Substitutions in an antibody Fv against Rhizobium ClpS

The target is the ATP-dependent Clp protease adapter protein ClpS from Rhizobium.

Target sequence: MGSKDGALKPKTATKPRLKRPRLYKVILVNDDYTPREFVILVLRAVFRMSEETGYRVMMTAHKLGTCVVVVCARDIAETKASEATDLAKDAGFPLMFTTEPEE

Starting Fv, with VH and VL each numbered sequentially: VH: DVQLVESGGGLVQPGGSRKLSCSASGFTIRSKFLHWVRQAPEKGLEWVAYIIGYESETYYADTVKGRFTISRDDPKNTLFLQMTSLRSEDTAMYYCVRNGDVEEGGPFAFWGQGTTLTVSS VL: DIVMTQATSSVPVTPGESVSISCRSSKSLYEDDVNTFVYWFLQRPGQSPQLLIYRASNRASGVPDRFSGSGSGTAFTLTISRLEAEDVGVYYCMQYNFKSATFGAGTKLELK

Here is the predicted structure of the unmutated complex.
């Protein structure tokens, strides 16, 4: 089910009015097994958050299931998400950070 | 196969300094949780310090804070413990310890063989 | 700091029997504000410690199913069913709140 309208040029066939580089969200996914202080450490160490901001992001993920941590270029988002997830995995915790396009 | 090999122990006089090394193989230490744990003769285990990630975030037990520095050399895949102002109560077997991942047993899953530090006149 | 207490320092054992080793924490470990876990280690004579149980009840890779962990709150137990001669050594409980770790004093199992 792709775009099949051959009569319509994609809206991106010419440069749109102002096209930003496509950005990606890094998303913290809540779990019940990772210590809260460890979540905050990862947010501070990998994402350079203050302790206060890290607490709020962690608590948002706790309450809502997920929280957007940062929006940035794809390569940076994927690198940071992988670094944070691997750090948690290596500490023995199932904490996960994912990426998705911003829309 | 994960291996951790400690070295640099031996006899040191009180007030002296010593740098312990832990050579890692079978994995890259850059983002791992790495600890030093010590065990005095005929005594139990005491956690000493840990280091994580590229930011080199570190934590120390109160008994060593201000005297010991944990660090690593990522190109050499080596963890260090720089010890200064050594006291007789620092006499112990020092273990290099790595957390495992979730499937590897989690925190404190991999231990080296240890290196012995003796602080005595 | 959270204190981990192993009240029994030594237990003489016979192969084939079941043995339980107790550990108590000075704070409840699974409360929202603490959110930390108990770990169990075996140090056999002349060897480095070996992780047996992580997060209270999960066996580490390669650990025989005769080892089991249980407990909650402030009271935790490691049980060894059908003890084998190779199970002698010192057993340590540990709490790990990520920022630091504290070990109990150890419980030594010795063959009679």
């Amino acid at each position: 089910m792709g775009s099949k309208d051959g009569a319509l040029k994609p809206k991106t066939a010419t440069k749109p009015r102002l096209k930003r580089p496509r950005l990606y969200k890094v998303i913290l996914v809540n779990d019940d097994y990772t210590p809260r202080e460890f979540v905050i450490l990862v947010l501070r160490a990998v994402f350079r958050m203050s302790e206060e901001t890290g607490y709020r992001v962690m608590m948002t993920a706790h309450k809502l299931g997920t929280c957007v941590v940062v929006v940035c270029a794809r390569d940076i988002a994927e690198t940071k998400a992988s670094e944070a997830t691997d750090l948690a995995k290596d500490a023995g915790f199932p904490l996960m950070f994912t990426t998705e396009p911003e829309e | 196969d994960v291996q951790l090999v400690e070295s640099g122990g031996g006899l040191v006089q009180p007030g002296g300094s010593r740098k312990l090394s832990c050579s890692a193989s079978g994995f890259t230490i850059r983002s791992k949780f790495l600890h030093w744990v010590r065990q005095a003769p005929e005594k139990g285990l005491e956690w000493v310090a840990y280091i994580i990630g590229y930011e080199s975030e570190t934590y120390y037990a109160d008994t060593v804070k201000g005297r010991f520095t944990i660090s690593r050399d990522d190109p050499k895949n080596t963890l260090f413990l720089q010890m200064t102002s050594l006291r007789s109560e620092d006499t112990a077997m020092y273990y290099c310890v790595r957390n495992g991942d979730v499937e590897e047993g989690g925190p404190f899953a991999f231990w080296g063989q240890g290196t012995t530090l003796t602080v005595s006149s | 700091d959270i204190v981990m207490t192993q009240a029994t320092s030594s237990v003489p054992v016979t192969p084939g029997e079941s043995v339980s080793i107790s550990c108590r924490s000075s704070k409840s470990l699974y409360e929202d504000d603490v959110n930390t876990f108990v770990y169990w280690f075996l140090q056999r004579p002349g060897q480095s410690p070996q992780l047996l149980i992580y997060r209270a009840s999960n066996r580490a890779s390669g650990v025989p199913d005769r080892f089991s962990g249980s407990g909650s709150g402030t009271a935790f137990t490691l049980t060894i069913s059908r003890l084998e001669a190779e199970d002698v050594g010192v057993y340590y409980c540990m709490q790990y709140n990520f920022k630091s770790a504290t070990f109990g004093a150890g419980t030594k199992l010795e063959l009679k």

Every structure and outcome here is a computed prediction, and none is a laboratory measurement.

The first trial changes D to A at position 101 of VH, and predicted binding is better than that of the starting design. The aspartate lies against target K89, whereas the alanine only grazes target D90. The Fv settles differently, giving up hydrogen bonds to the backbone of target A91 and G92 while VH Y54 and E55 gain backbone hydrogen bonds to target A45. Removing a carboxylate near D90 may help, though the shift blurs the cause. This variant becomes the incumbent.

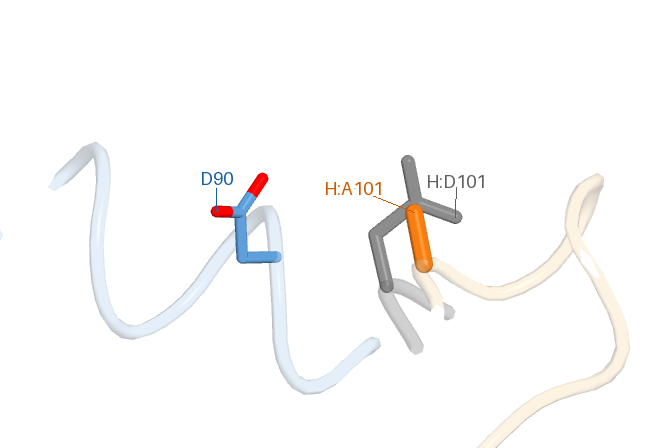
VH D to A at position 101 near target D90, with the old binder overlaid on the new pose, the old side chain gray, the new one orange and target residues blue. Dashes in these pictures mark polar contacts in a single prediction; the text follows the consensus of the predictions, so the two can differ.

With D to N at position 33 of VL, the modelled interaction keeps the strength of the incumbent. Neither side chain holds a steady contact with ClpS, so the charge probably matters little here. The aspartate stays.

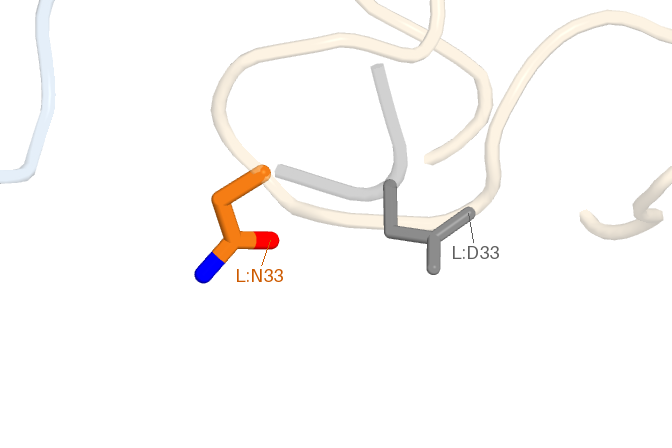
VL D to N at position 33, with no target residue close enough to draw.

Changing E to Q at position 57 of VH severely compromises predicted affinity. The glutamate rests on target R44 and A45 and forms a salt bridge with R44, while the variant cannot be placed with confidence. Glutamine is nearly the same shape but neutral, which points to the charge as the thing that counts.

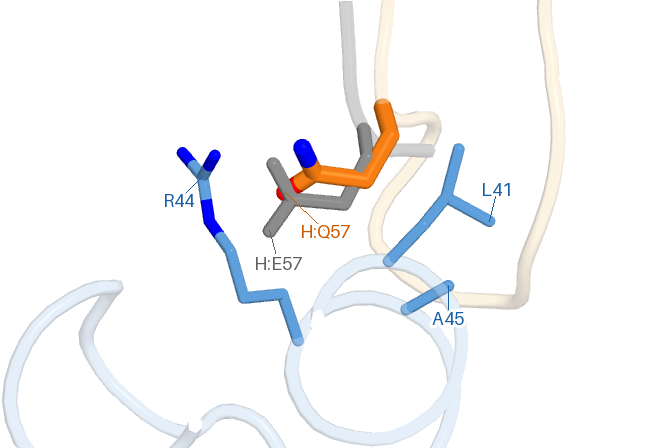
VH E to Q at position 57, with target L41, R44 and A45.

Against the incumbent, S to A at position 31 of VH loses on predicted affinity. The serine only brushes target L87 and D90, and the alanine variant has no reliable binding mode. Such faint contacts do not explain the loss.

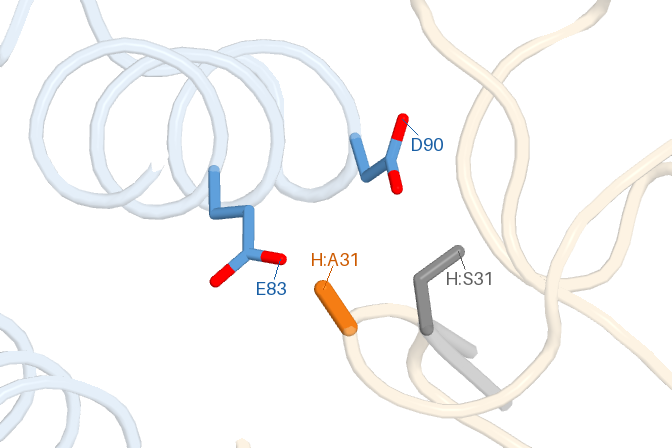
VH S to A at position 31, with target E83 and D90.

For N to Y at position 35 of VL, the prediction is reduced binding. The asparagine hydrogen-bonds to the backbone of target Y33 and sits against P35; with tyrosine, the placement of the Fv becomes uncertain. A bulky ring probably cannot reproduce the small amide's close approach to this loop.

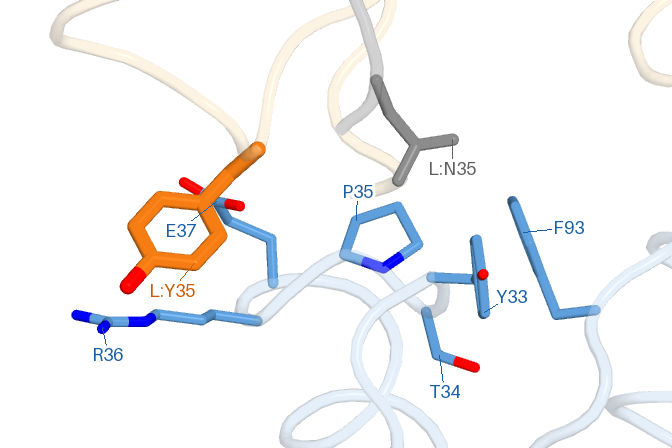
VL N to Y at position 35, overlaid on the earlier pose, with the target stretch from Y33 to E37 and F93.

Predicted binding after E to D at position 55 of VH is worse than the incumbent's. The glutamate makes a backbone hydrogen bond to target A45, lies along A45, V46 and R48, and forms salt bridges with R48 and K80. The aspartate variant yields no trustworthy pose. The charge is preserved, so the missing methylene suggests that reach matters too.

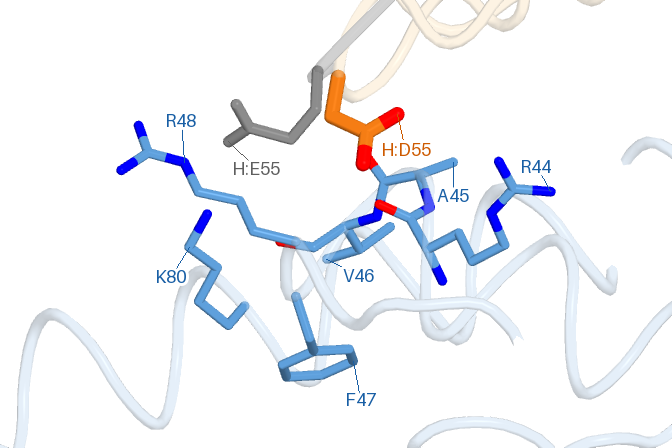
VH E to D at position 55, overlaid on the earlier pose, with target R44 through R48 and K80.

With G to P at position 53 of VH, the modelled interaction gains greatly in strength over the incumbent. Glycine scarcely reaches target A45, whereas the proline ring packs against target L87. VH I52 trades L87 for A45 and VH A101 settles onto target D90, although VH F33 loses target F38 and VH Y54 loses its backbone hydrogen bond. Proline plausibly both adds nonpolar surface and stiffens CDR-H2. It is carried forward.

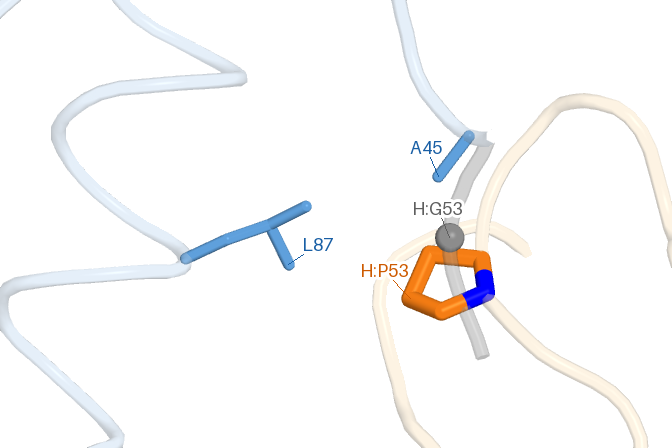
VH G to P at position 53, with target A45 and L87.

Changing Y to K at position 54 of VH badly compromises predicted affinity. The tyrosine lies across target V46, E83 and L87. Lysine offers only a salt bridge to E83, and the Fv shifts, with VH I52 and E55 losing their contacts to target A45. An ion pair seems a poor exchange for the ring's broad packing.

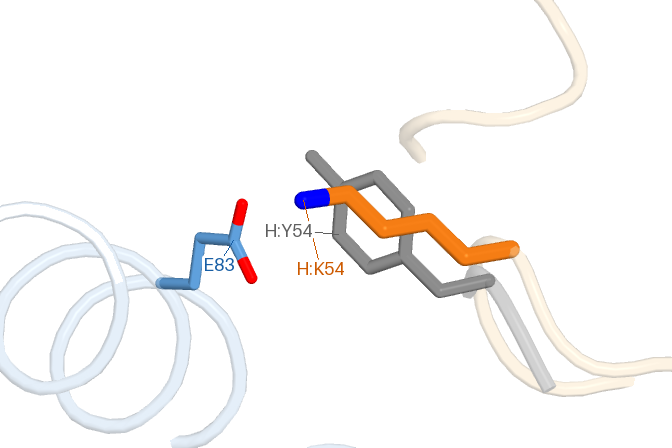
VH Y to K at position 54, with target E83 and the old binder overlaid on the new pose.

Against the incumbent, Y to W at position 96 of VL ties on predicted affinity. Neither ring touches the target consistently in this pose. Elsewhere, CDR-L1 loses contacts with target Y33 and R36 while VH R30 gains a salt bridge to target E83, changes that may cancel. The tyrosine is retained.

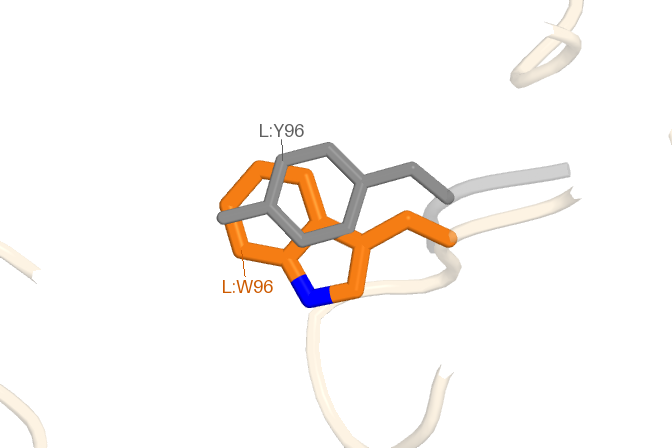
VL Y to W at position 96, with no target residue within drawing range.

For E to K at position 103 of VH, the prediction is essentially unchanged binding. Both residues lack a lasting contact with ClpS, which probably explains why even a charge reversal is tolerated. The incumbent stands.

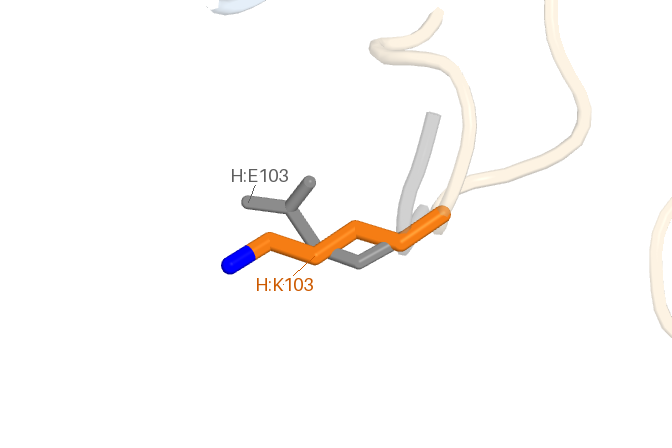
VH E to K at position 103, with no target residue near enough to show.

Predicted binding after I to L at position 52 of VH is better than the incumbent's. Isoleucine contacts target L41 and A45; leucine keeps both and adds R44. Nearby, VH E55 picks up a salt bridge to target K80 and VH E57 one to R48, while VL N35 loses its hydrogen bond to target Y33 and VL K99 its salt bridge to E37. Moving the branch point outward may seat CDR-H2 better against the helix. This variant is the new incumbent.

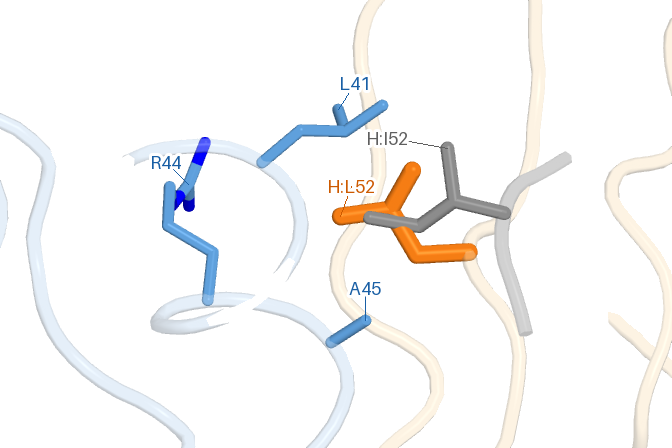
VH I to L at position 52, with target L41, R44 and A45.

With Y to R at position 54 of VH, the modelled interaction loses a great deal of strength against the incumbent. Where tyrosine covers target V46, E83 and L87, arginine just skims the last two. The Fv moves, pulling VH L52 off target R44 and A45. Like lysine, this long, flexible cation appears unable to stand in for the ring.

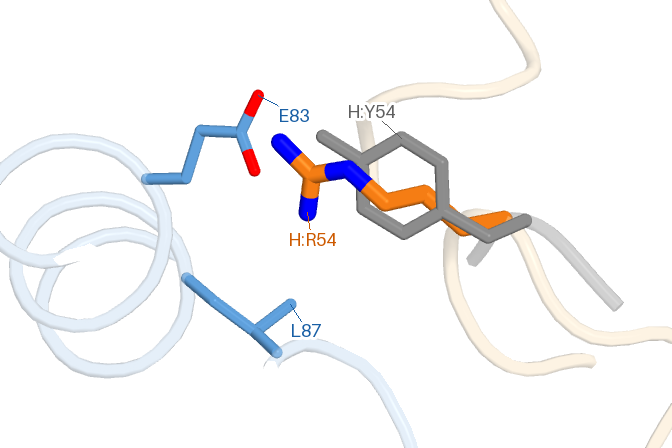
VH Y to R at position 54, with target E83 and L87 and the old binder overlaid on the new pose.

Changing Y to D at position 54 of VH sharply compromises predicted affinity. Aspartate keeps none of the tyrosine's contacts, and again the pose shifts and VH L52 leaves target R44 and A45. Since both signs of charge fare poorly, lost packing on target V46 and L87 is the likeliest common cause.

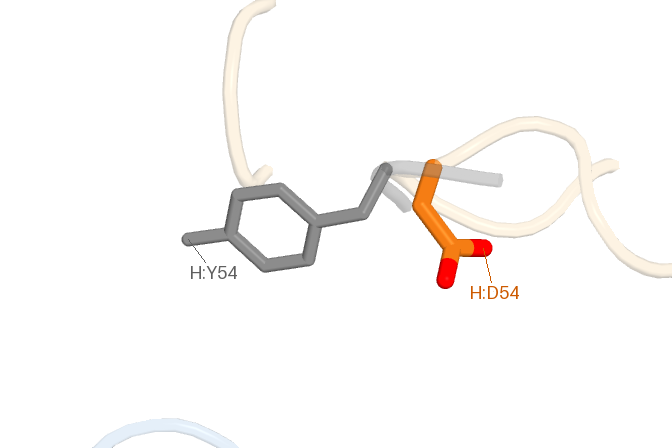
VH Y to D at position 54, with no target residue close enough to draw.

Against the incumbent, F to Y at position 33 of VH loses heavily on predicted affinity. Phenylalanine sits against target L41 and L87. Tyrosine keeps L87 and hydrogen-bonds to its backbone but loses L41, while VH Y54 comes off target L87 and VH L52 off R44. Accommodating the hydroxyl seems to cost more in packing than the hydrogen bond repays.

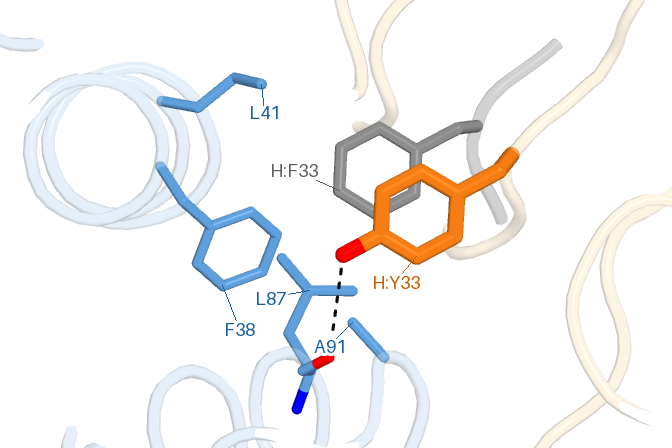
VH F to Y at position 33, with target F38, L41, L87 and A91.

For K to G at position 99 of VL, the prediction is greatly reduced binding. In the incumbent, the lysine lies against target E51 and forms a salt bridge with it; glycine makes no steady contact. VH Y59 also loses its hydrogen bond to E51, and VL F98 slips off target P35 and E37. Both the missing charge and a looser CDR-L3 could contribute.

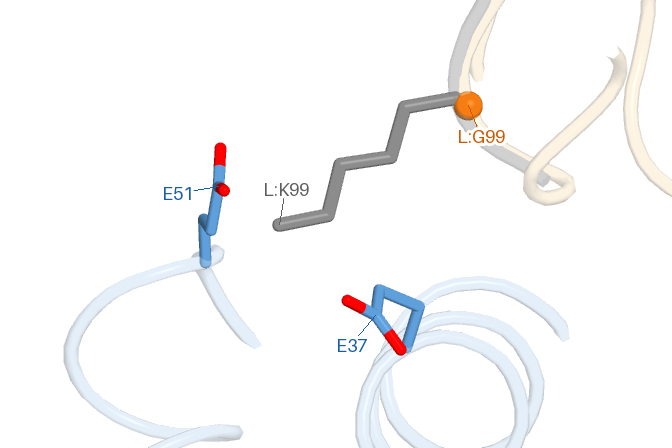
VL K to G at position 99, with target E37 and E51.

Predicted binding after F to V at position 98 of VL is far worse than the incumbent's. The phenylalanine nestles among target P35, E37, F38, L41 and F93, and with valine no dependable pose emerges. Valine is hydrophobic too, but probably too short to fill this site.

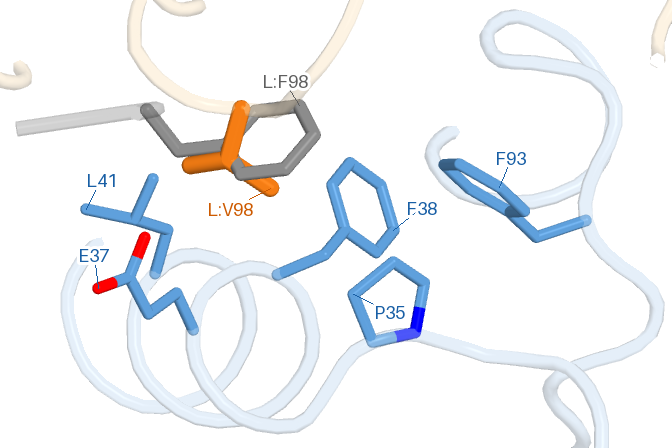
VL F to V at position 98, with target P35, E37, F38, L41 and F93.

The best design overall carries I to L at position 52, G to P at position 53 and D to A at position 101, all in VH. Its predicted binding is far better than that of the start, and its interface is modelled with confidence.

Final Fv: VH: DVQLVESGGGLVQPGGSRKLSCSASGFTIRSKFLHWVRQAPEKGLEWVAYILPYESETYYADTVKGRFTISRDDPKNTLFLQMTSLRSEDTAMYYCVRNGAVEEGGPFAFWGQGTTLTVSS VL: DIVMTQATSSVPVTPGESVSISCRSSKSLYEDDVNTFVYWFLQRPGQSPQLLIYRASNRASGVPDRFSGSGSGTAFTLTISRLEAEDVGVYYCMQYNFKSATFGAGTKLELK

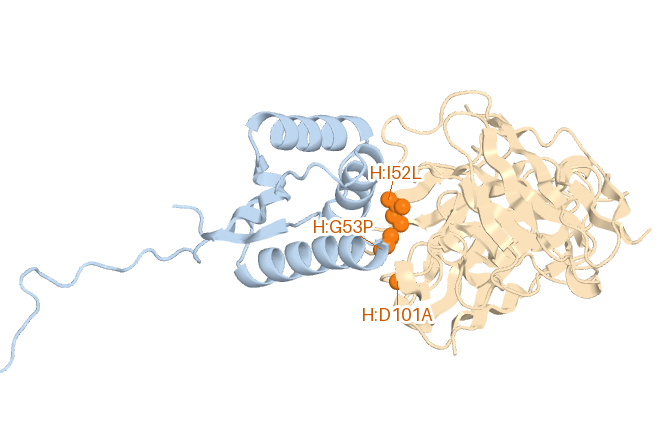
The whole final complex, with the target pale blue, the binder pale orange and the side chains that differ from the start as orange spheres.

The predictions favor a binder that covers the nonpolar face of ClpS with well-fitted side chains. That means phenylalanine at VL 98 against target P35, F38, L41 and F93, phenylalanine at VH 33 against target L41 and L87, and tyrosine at VH 54 across target V46, E83 and L87. Leucine at VH 52 and proline at VH 53 complete this packing, and alanine is preferred to aspartate at VH 101, beside target D90.

Around that core, they favor complementary charges with enough reach: glutamates at VH 55 and 57 for target R44, R48 and K80, and lysine at VL 99 for target E51. The changes to avoid are charge at VH 54, a hydroxyl on VH F33, shortening VH E55, neutralizing VH E57, trimming VL F98 or K99, and bulk at VL N35. Serine is preferred to alanine at VH 31 for reasons that remain unclear, while the substitutions tried at VL 33, VL 96 and VH 103, which lack steady target contacts, make little predicted difference.